Client: The target is the purine-binding chemotaxis protein CheW from Clostridiaceae.

Target sequence: MNGKALTFFINEKMFGLDIKLVKEISRKVEFSEVPDSDPNIVGLMNLRGQVVTLFRLSNILELESSSQNDESACIILKALPNQPHQIGFLIDRTGDVVDIQDGWCEKTPANVEEVKSEYIKEVVKLDNKLLLMLDTDVVFDTQ

Starting minibinder: SEEERVEKLIKIKKLILIYLKKKDEKILKEAKKIFKSFDEENREAVRGFLQSLLRVNLKGKKKSIREVMKYLEN

This is the structural model for those sequences.
């Protein structure tokens, strides 16, 4: 991709997504828990009268399950053409916004940093770190 | 009121999420009662929520989610 990416961390791995997909970032993660529900569901958030489903992105990516901590935040996505309902994701902490050039991107090899390549659109080298750009069509599409 | 609307939306969404895990028919019947009490705007909010579960929630639950959608509309 060529443009701005919002970066964030799950299990000390750096992920990113196109900032154009992001509606907002909430650093006060307050939600109603739903005991006895699917572990991919963190809970339900009331964002100024809108009830947003908060998902556990670590579980969706098949990584070690993340739980809320002092640096936790959630990313609220804009409504998508094929998903009109707003959703949110719990993340371990936010990163910086990074400008990405197409020449910096490499096709994902099989399983980078224990993340399945099917969830990653491309990999960007940043200094001594890898930025794993999420494939949002795959992460939110079951077929 | 707006607060009542949000509380009912949270309640029906919780009932649906619990039903998809526990499959207790009493829970589904209560969710339908709330759904039928809603105006179209709130019904659309519930439909959008169910669509988001089809996209993000586990593949093994797609049939159950679609059956909930059908049951609520009946």
């Amino acid at each position: 991709m060529n443009g701005k990416a919002l970066t964030f961390f799950i299990n000390e791995k750096m992920f990113g997504l196109d900032i154009k997909l992001v509606k907002e970032i909430s650093r006060k993660v307050e939600f109603s828990e739903v005991p006895d529900s699917d572990p991919n569901i963190v809970g339900l958030m009331n964002l100024r009268g809108q009830v947003v489903t908060l998902f556990r992105l670590s579980n969706i990516l098949e990584l070690e399950s993340s739980s809320q901590n002092d640096e936790s935040a959630c990313i609220i996505l804009k409504a998508l053409p094929n998903q009109p309902h707003q959703i949110g994701f719990l993340i371990d902490r936010t990163g910086d916004v990074v400008d990405i050039q197409d020449g910096w991107c490499e096709k994902t090899p099989a399983n980078v940093e224990e993340v399945k390549s099917e969830y990653i659109k491309e990999v960007v080298k940043l200094d001594n770190k890898l930025l794993l750009m999420l494939d949002t069509d795959v992460v939110f599409d079951t077929q | 009121s707006e607060e009542e609307r949000v509380e009912k939306l949270i309640k029906i969404k919780k009932l649906i999420l619990i039903y998809l895990k526990k499959k207790d028919e009493k829970i589904l019947k209560e969710a339908k009662k709330i759904f039928k009490s809603f105006d179209e705007e709130n019904r659309e909010a519930v439909r959008g929520f169910l669509q988001s579960l089809l996209r993000v929630n586990l593949k093994g639950k797609k049939k159950s989610i679609r059956e909930v959608m059908k049951y609520l509309e009946n």

Consultant: All structures and binding effects discussed here are computed predictions, not measurements.

Client: What happens when the binder takes I34M and S52A together?

Consultant: The pair is predicted to be helpful, and this variant becomes the current lead. Binder position 34, in helix 2, has no lasting target contact with either side chain. In helix 3, A52 rests against the target's H85 as serine did, while binder K62 loses target T142. Shedding a hydroxyl may suit that contact, but neither substitution can be credited separately.

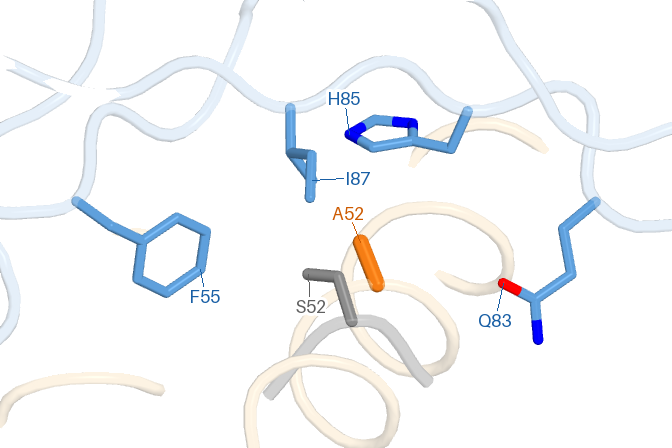
S52A beside target F55, Q83, H85 and I87, with the old side chain gray, the new one orange and target residues blue. Dashes in these pictures mark polar contacts in a single prediction; only those that persist from model to model count as bonds in the text.

Client: What about I10F with K23M?

Consultant: Predicted binding is weaker, so both are dropped. In binder helix 1, I10 touches target V51, and phenylalanine adds S32, L44, M45 and N46. However, binder K14 loses its hydrogen bond to the target's E33 backbone. Loop position 23 stays clear of the target. The ring may crowd its neighbors, though its effect isn't isolated.

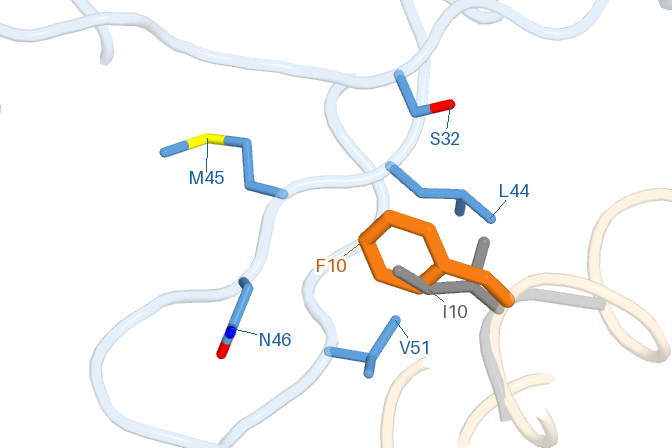
I10F with target S32, L44, M45, N46 and V51.

Client: How does K21V fare?

Consultant: It comes out ahead in the prediction and joins the current lead. The lysine in helix 1 lies against target D36 and S37, whereas valine meets S37 and D38. Binder L58 also gains target N40, and binder R55 loses Q83. The lysine forms no salt bridge despite the nearby acids, so a compact side chain may simply fit this loop better.

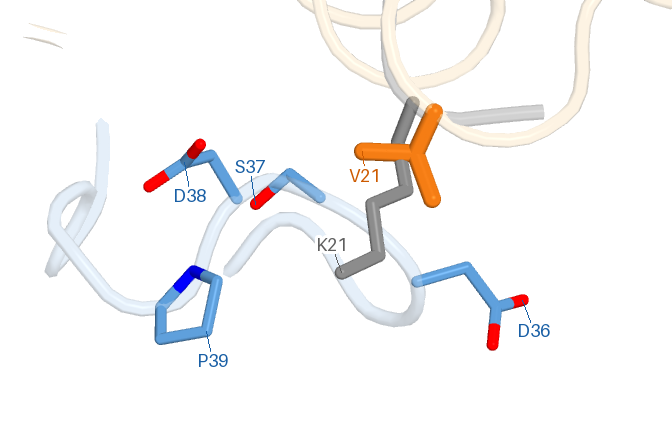
K21V against the target loop of D36, S37, D38 and P39.

Client: And L53Y together with V56L?

Consultant: That variant is predicted to bind far more weakly, and the current lead stands. In helix 3, tyrosine keeps the leucine's contact with target F55, adds I41 and hydrogen-bonds to D38. In the following loop, L56 keeps target F55 but trades I60 for F140. Binder R55 slips from target L80 and I87 to Q83. Enlarging both residues may overfill this hydrophobic patch.

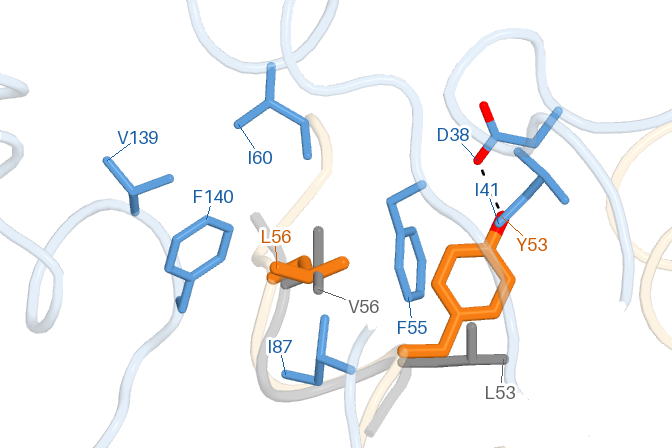
L53Y and V56L among target D38, I41, F55, I60 and F140.

Client: What does E2T do?

Consultant: It is predicted to be harmless but no help, so it isn't kept. At the start of helix 1, either side chain only grazes target G49, which suggests that little depends on this position.

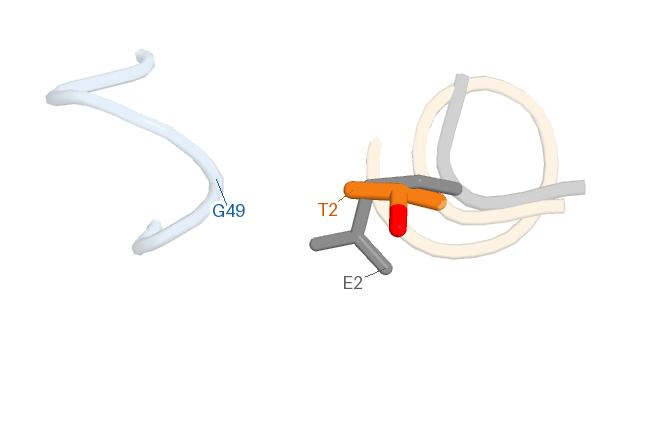
E2T near target G49.

Client: What if the binder takes R55G?

Consultant: Predicted binding is about the same, and the arginine stays. Its side chain, in helix 3, lies across target L80 and I87. Glycine gives up those contacts but preserves the backbone-to-backbone hydrogen bond with target D141. The side chain therefore seems to contribute little overall.

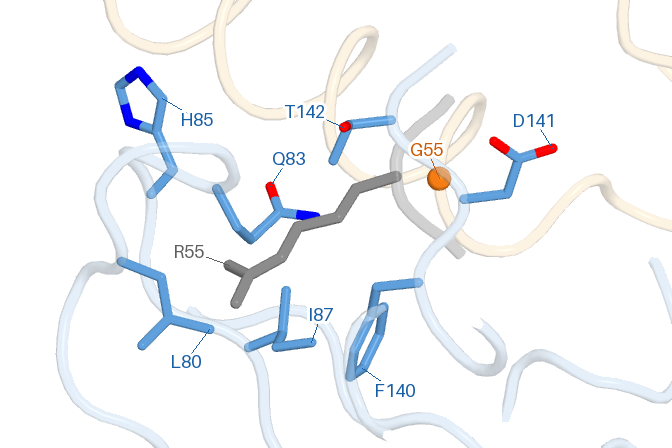
R55G with target L80, I87, F140 and D141.

Client: How about L9F plus L17M, both in helix 1?

Consultant: Together they are expected to hurt badly, so neither is carried forward. Binder position 9 just brushes target V51 before and after. M17 keeps the leucine's contacts with target V34 and I41 and adds L44. These contacts don't explain the setback, and either substitution could be responsible.

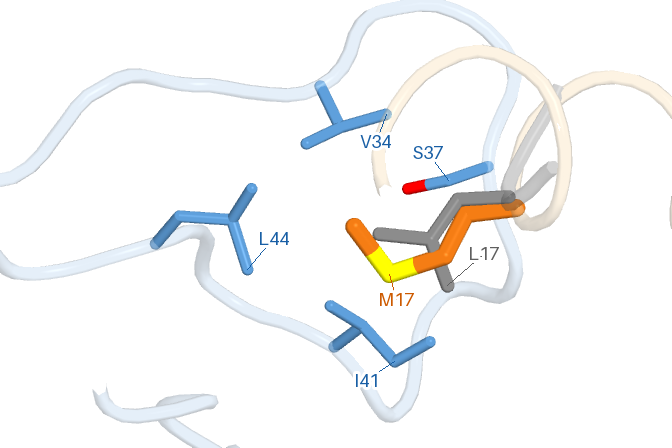
L17M with target V34, S37, I41 and L44.

Client: What comes of R55N?

Consultant: The prediction is essentially level, leaving the current lead in place. Asparagine hydrogen-bonds to target Q83, giving up the arginine's contacts with L80 and I87 and the backbone bond to D141. The new bond may offset those losses, or none of them may matter much.

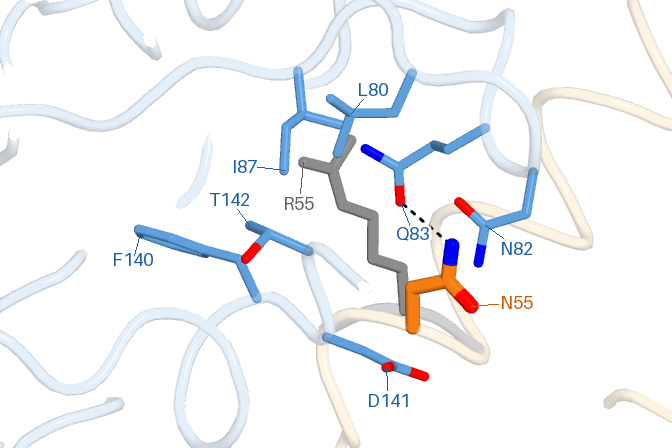
R55N with target L80, Q83, I87 and D141.

Client: And R5L combined with A45P?

Consultant: This pair comes out far behind in the prediction and is discarded. In the current lead, binder R5 in helix 1 skims target G49, and binder A45 in helix 3 skims H85. The variant can't be placed reliably on the target, so its contacts are unknown. Proline lacks the backbone NH used in helical hydrogen bonding and could distort helix 3, but R5L may share the blame.

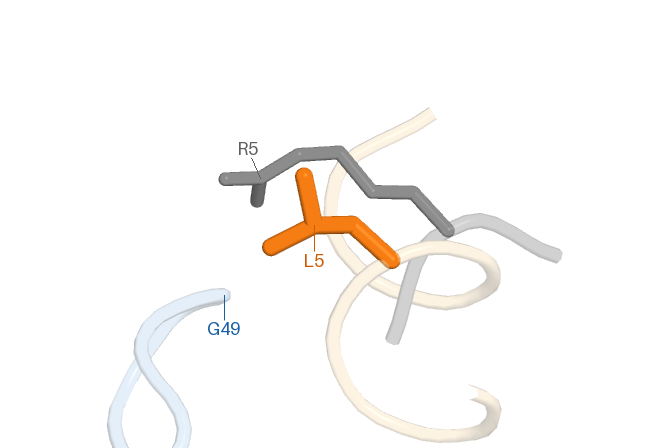
R5L near target G49, with the variant laid onto the earlier design's pose.

Client: What is the effect of N57I?

Consultant: It is predicted to be very harmful, so the asparagine remains. This binder loop residue has only a glancing contact with target V139, while isoleucine meets I41 in a shifted pose. Binder K13 loses target L44 and its hydrogen bond to the V51 backbone, and binder L53 leaves target F55. Asparagine can adopt backbone angles that isoleucine resists, so it may be shaping the loop.

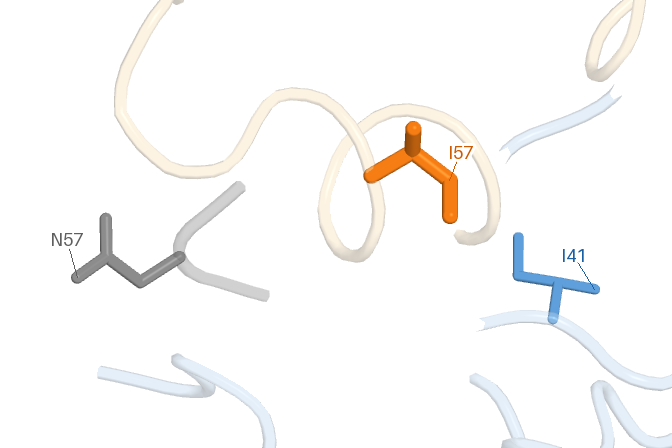
N57I near target I41, with the old binder laid onto the new pose.

Client: Where does A52L land?

Consultant: Behind the current lead in the prediction, so alanine stays. Here A52 lightly touches target F55, Q83 and I87, and leucine presses on I87. Meanwhile binder K13 loses target L44 and the V51 hydrogen bond, and binder L53 loses target F55. The branched side chain may nudge the binder out of its seat.

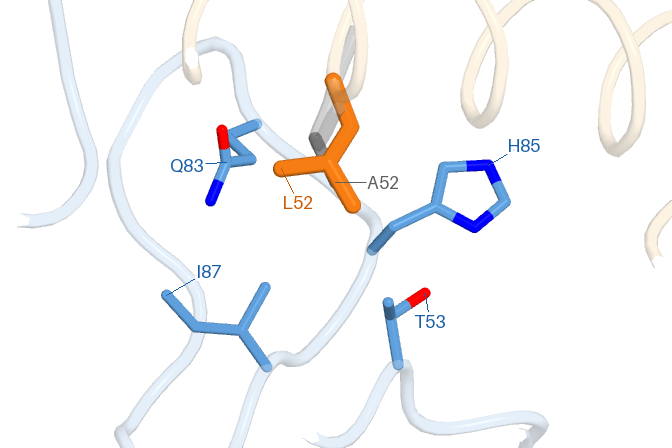
A52L with target T53, Q83, H85 and I87.

Client: What about K13M?

Consultant: Predicted binding is stronger, and this variant becomes the current lead. The lysine in helix 1 contacts target L44 and V51 and hydrogen-bonds to the V51 backbone. Methionine forgoes that bond and sits against V51 and H85. Binder F49 also gains H85, although binder L53 loosens from target F55. An uncharged side chain probably suits this largely nonpolar spot, since burying a charge is costly.

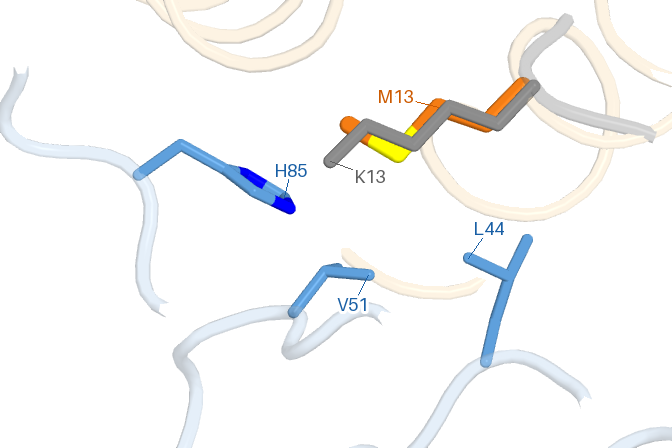
K13M with target L44, V51 and H85.

Client: How does L53F do?

Consultant: It is expected to hurt and isn't adopted. The binder's leucine now hardly reaches target F55, whereas phenylalanine contacts both F55 and I41. But the salt bridge from binder K61 to target D38 disappears. Taken with the tyrosine variant, this suggests that a ring here disturbs the surrounding fit.

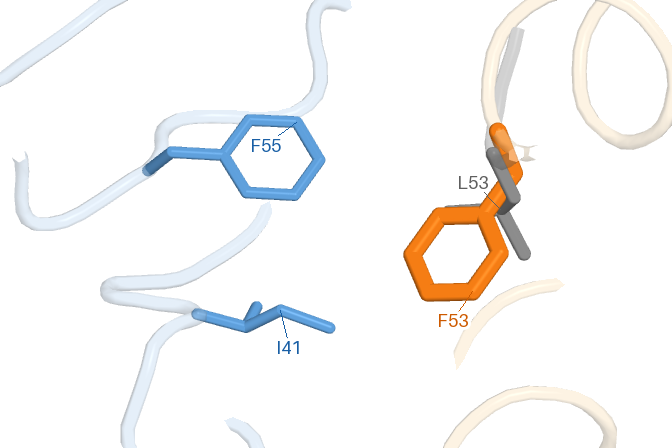
L53F beside target I41 and F55.

Client: And A52M?

Consultant: Predicted binding hardly changes, so the current lead holds. Methionine extends the alanine's contact with target H85 to T53, F55, Q83 and I87, while binder R55 loses its backbone bond to target D141. A flexible chain may fit where leucine struggles, yet its extra contacts bring no net benefit.

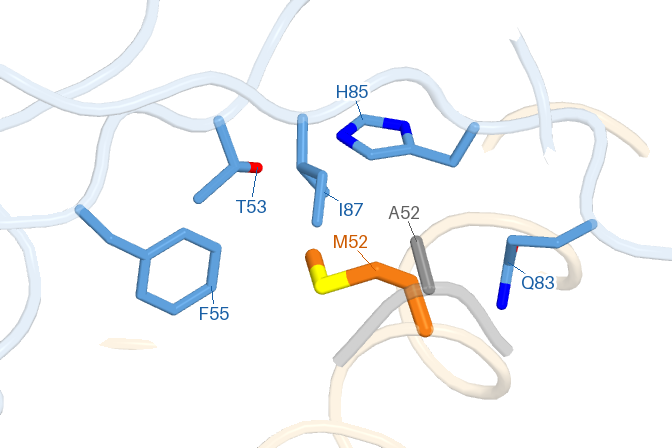
A52M among target T53, F55, Q83, H85 and I87.

Client: What does R55N do now that the binder carries M13?

Consultant: Again it is predicted to be harmless, with no gain to carry forward. Arginine contacts target L80, Q83 and I87 and has the backbone bond to D141. Asparagine only skirts Q83, F140 and D141, which supports the idea that the arginine's contacts are dispensable.

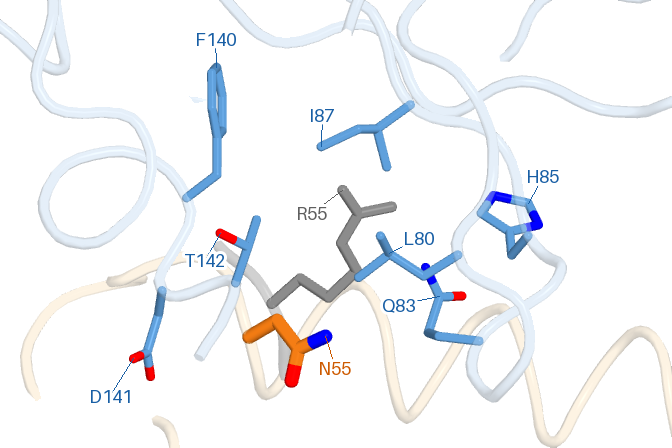
R55N with target L80, Q83, I87, F140 and D141.

Client: How about A52H?

Consultant: The variant is predicted to bind more weakly and is set aside. Histidine keeps the contact with target H85, hydrogen-bonds to its backbone and adds Q83 and I87, while binder V21 loses target D38. A rigid, polar ring may be harder to accommodate than alanine or pliable methionine.

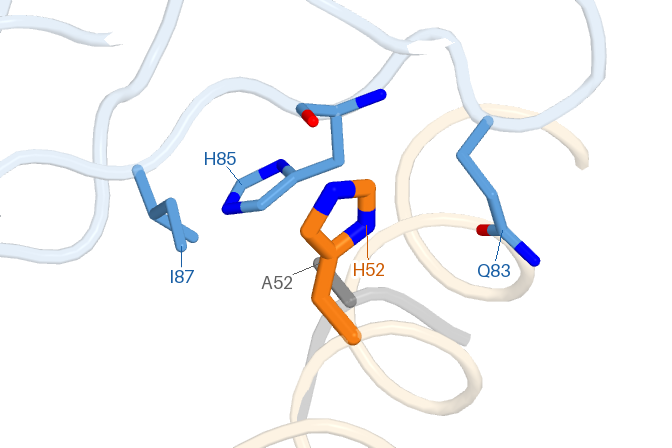
A52H with target Q83, H85 and I87.

Client: And R55H?

Consultant: It ties with the current lead in the prediction, so arginine is retained. Histidine touches and hydrogen-bonds to target Q83, but lets go of L80, I87 and the D141 backbone. As with glycine and asparagine, the position appears tolerant.

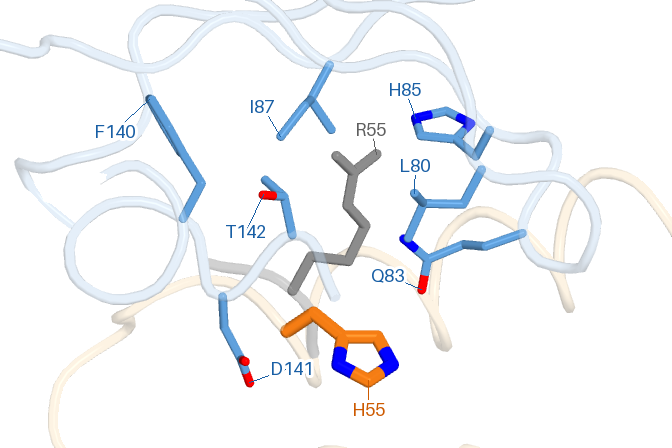
R55H with target L80, Q83, I87 and D141.

Client: Which design is best overall?

Consultant: The one carrying K13M, K21V, I34M and S52A. It is predicted to bind far more tightly than the starting design, with a confidently modelled interface.

Its sequence is: SEEERVEKLIKIMKLILIYLVKKDEKILKEAKKMFKSFDEENREAVRGFLQALLRVNLKGKKKSIREVMKYLEN

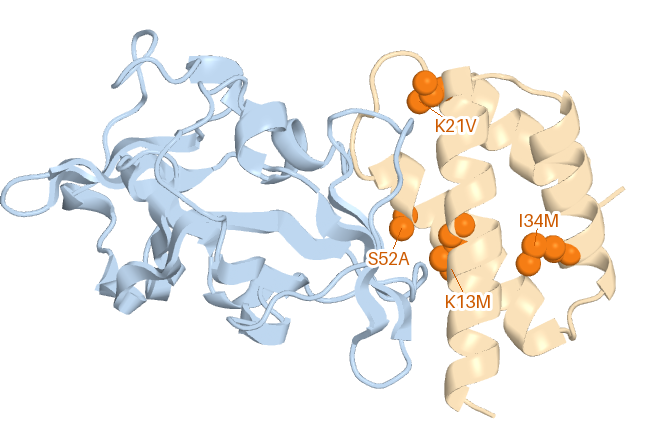
The final complex, with the target pale blue, the binder pale orange and side chains that differ from the start as orange spheres.

Client: So what does this target want from a binder?

Consultant: The predictions favor a nonpolar face on helix 1. Binder V6, I10, L17 and I18 cover target N46, G49, V51, L44, I41 and V34. Methionine is preferred to lysine at binder position 13, beside target V51 and H85, and valine to lysine at 21, beside S37 and D38. Polar links accompany this face: binder K14 bonds to the target's E33 backbone, and binder K22, K61 and K62 form salt bridges with target D36, D38 and D141, though none of these is tested directly.

In helix 3 and the next loop, the predictions favor small A52 against target H85, leucine at binder 53, V56 against target F55 and F140, and asparagine at binder 57. Binder positions 2 and 55 tolerate the replacements tried.

They argue against leucine or histidine at 52, an aromatic ring at 53 and isoleucine at 57. Rings at 9 or 10, methionine at 17, leucine at 5 or 56 and proline at 45 are suspect only as parts of pairs. Throughout, the predictions favor side chains that preserve the surrounding fit over those that merely add contacts.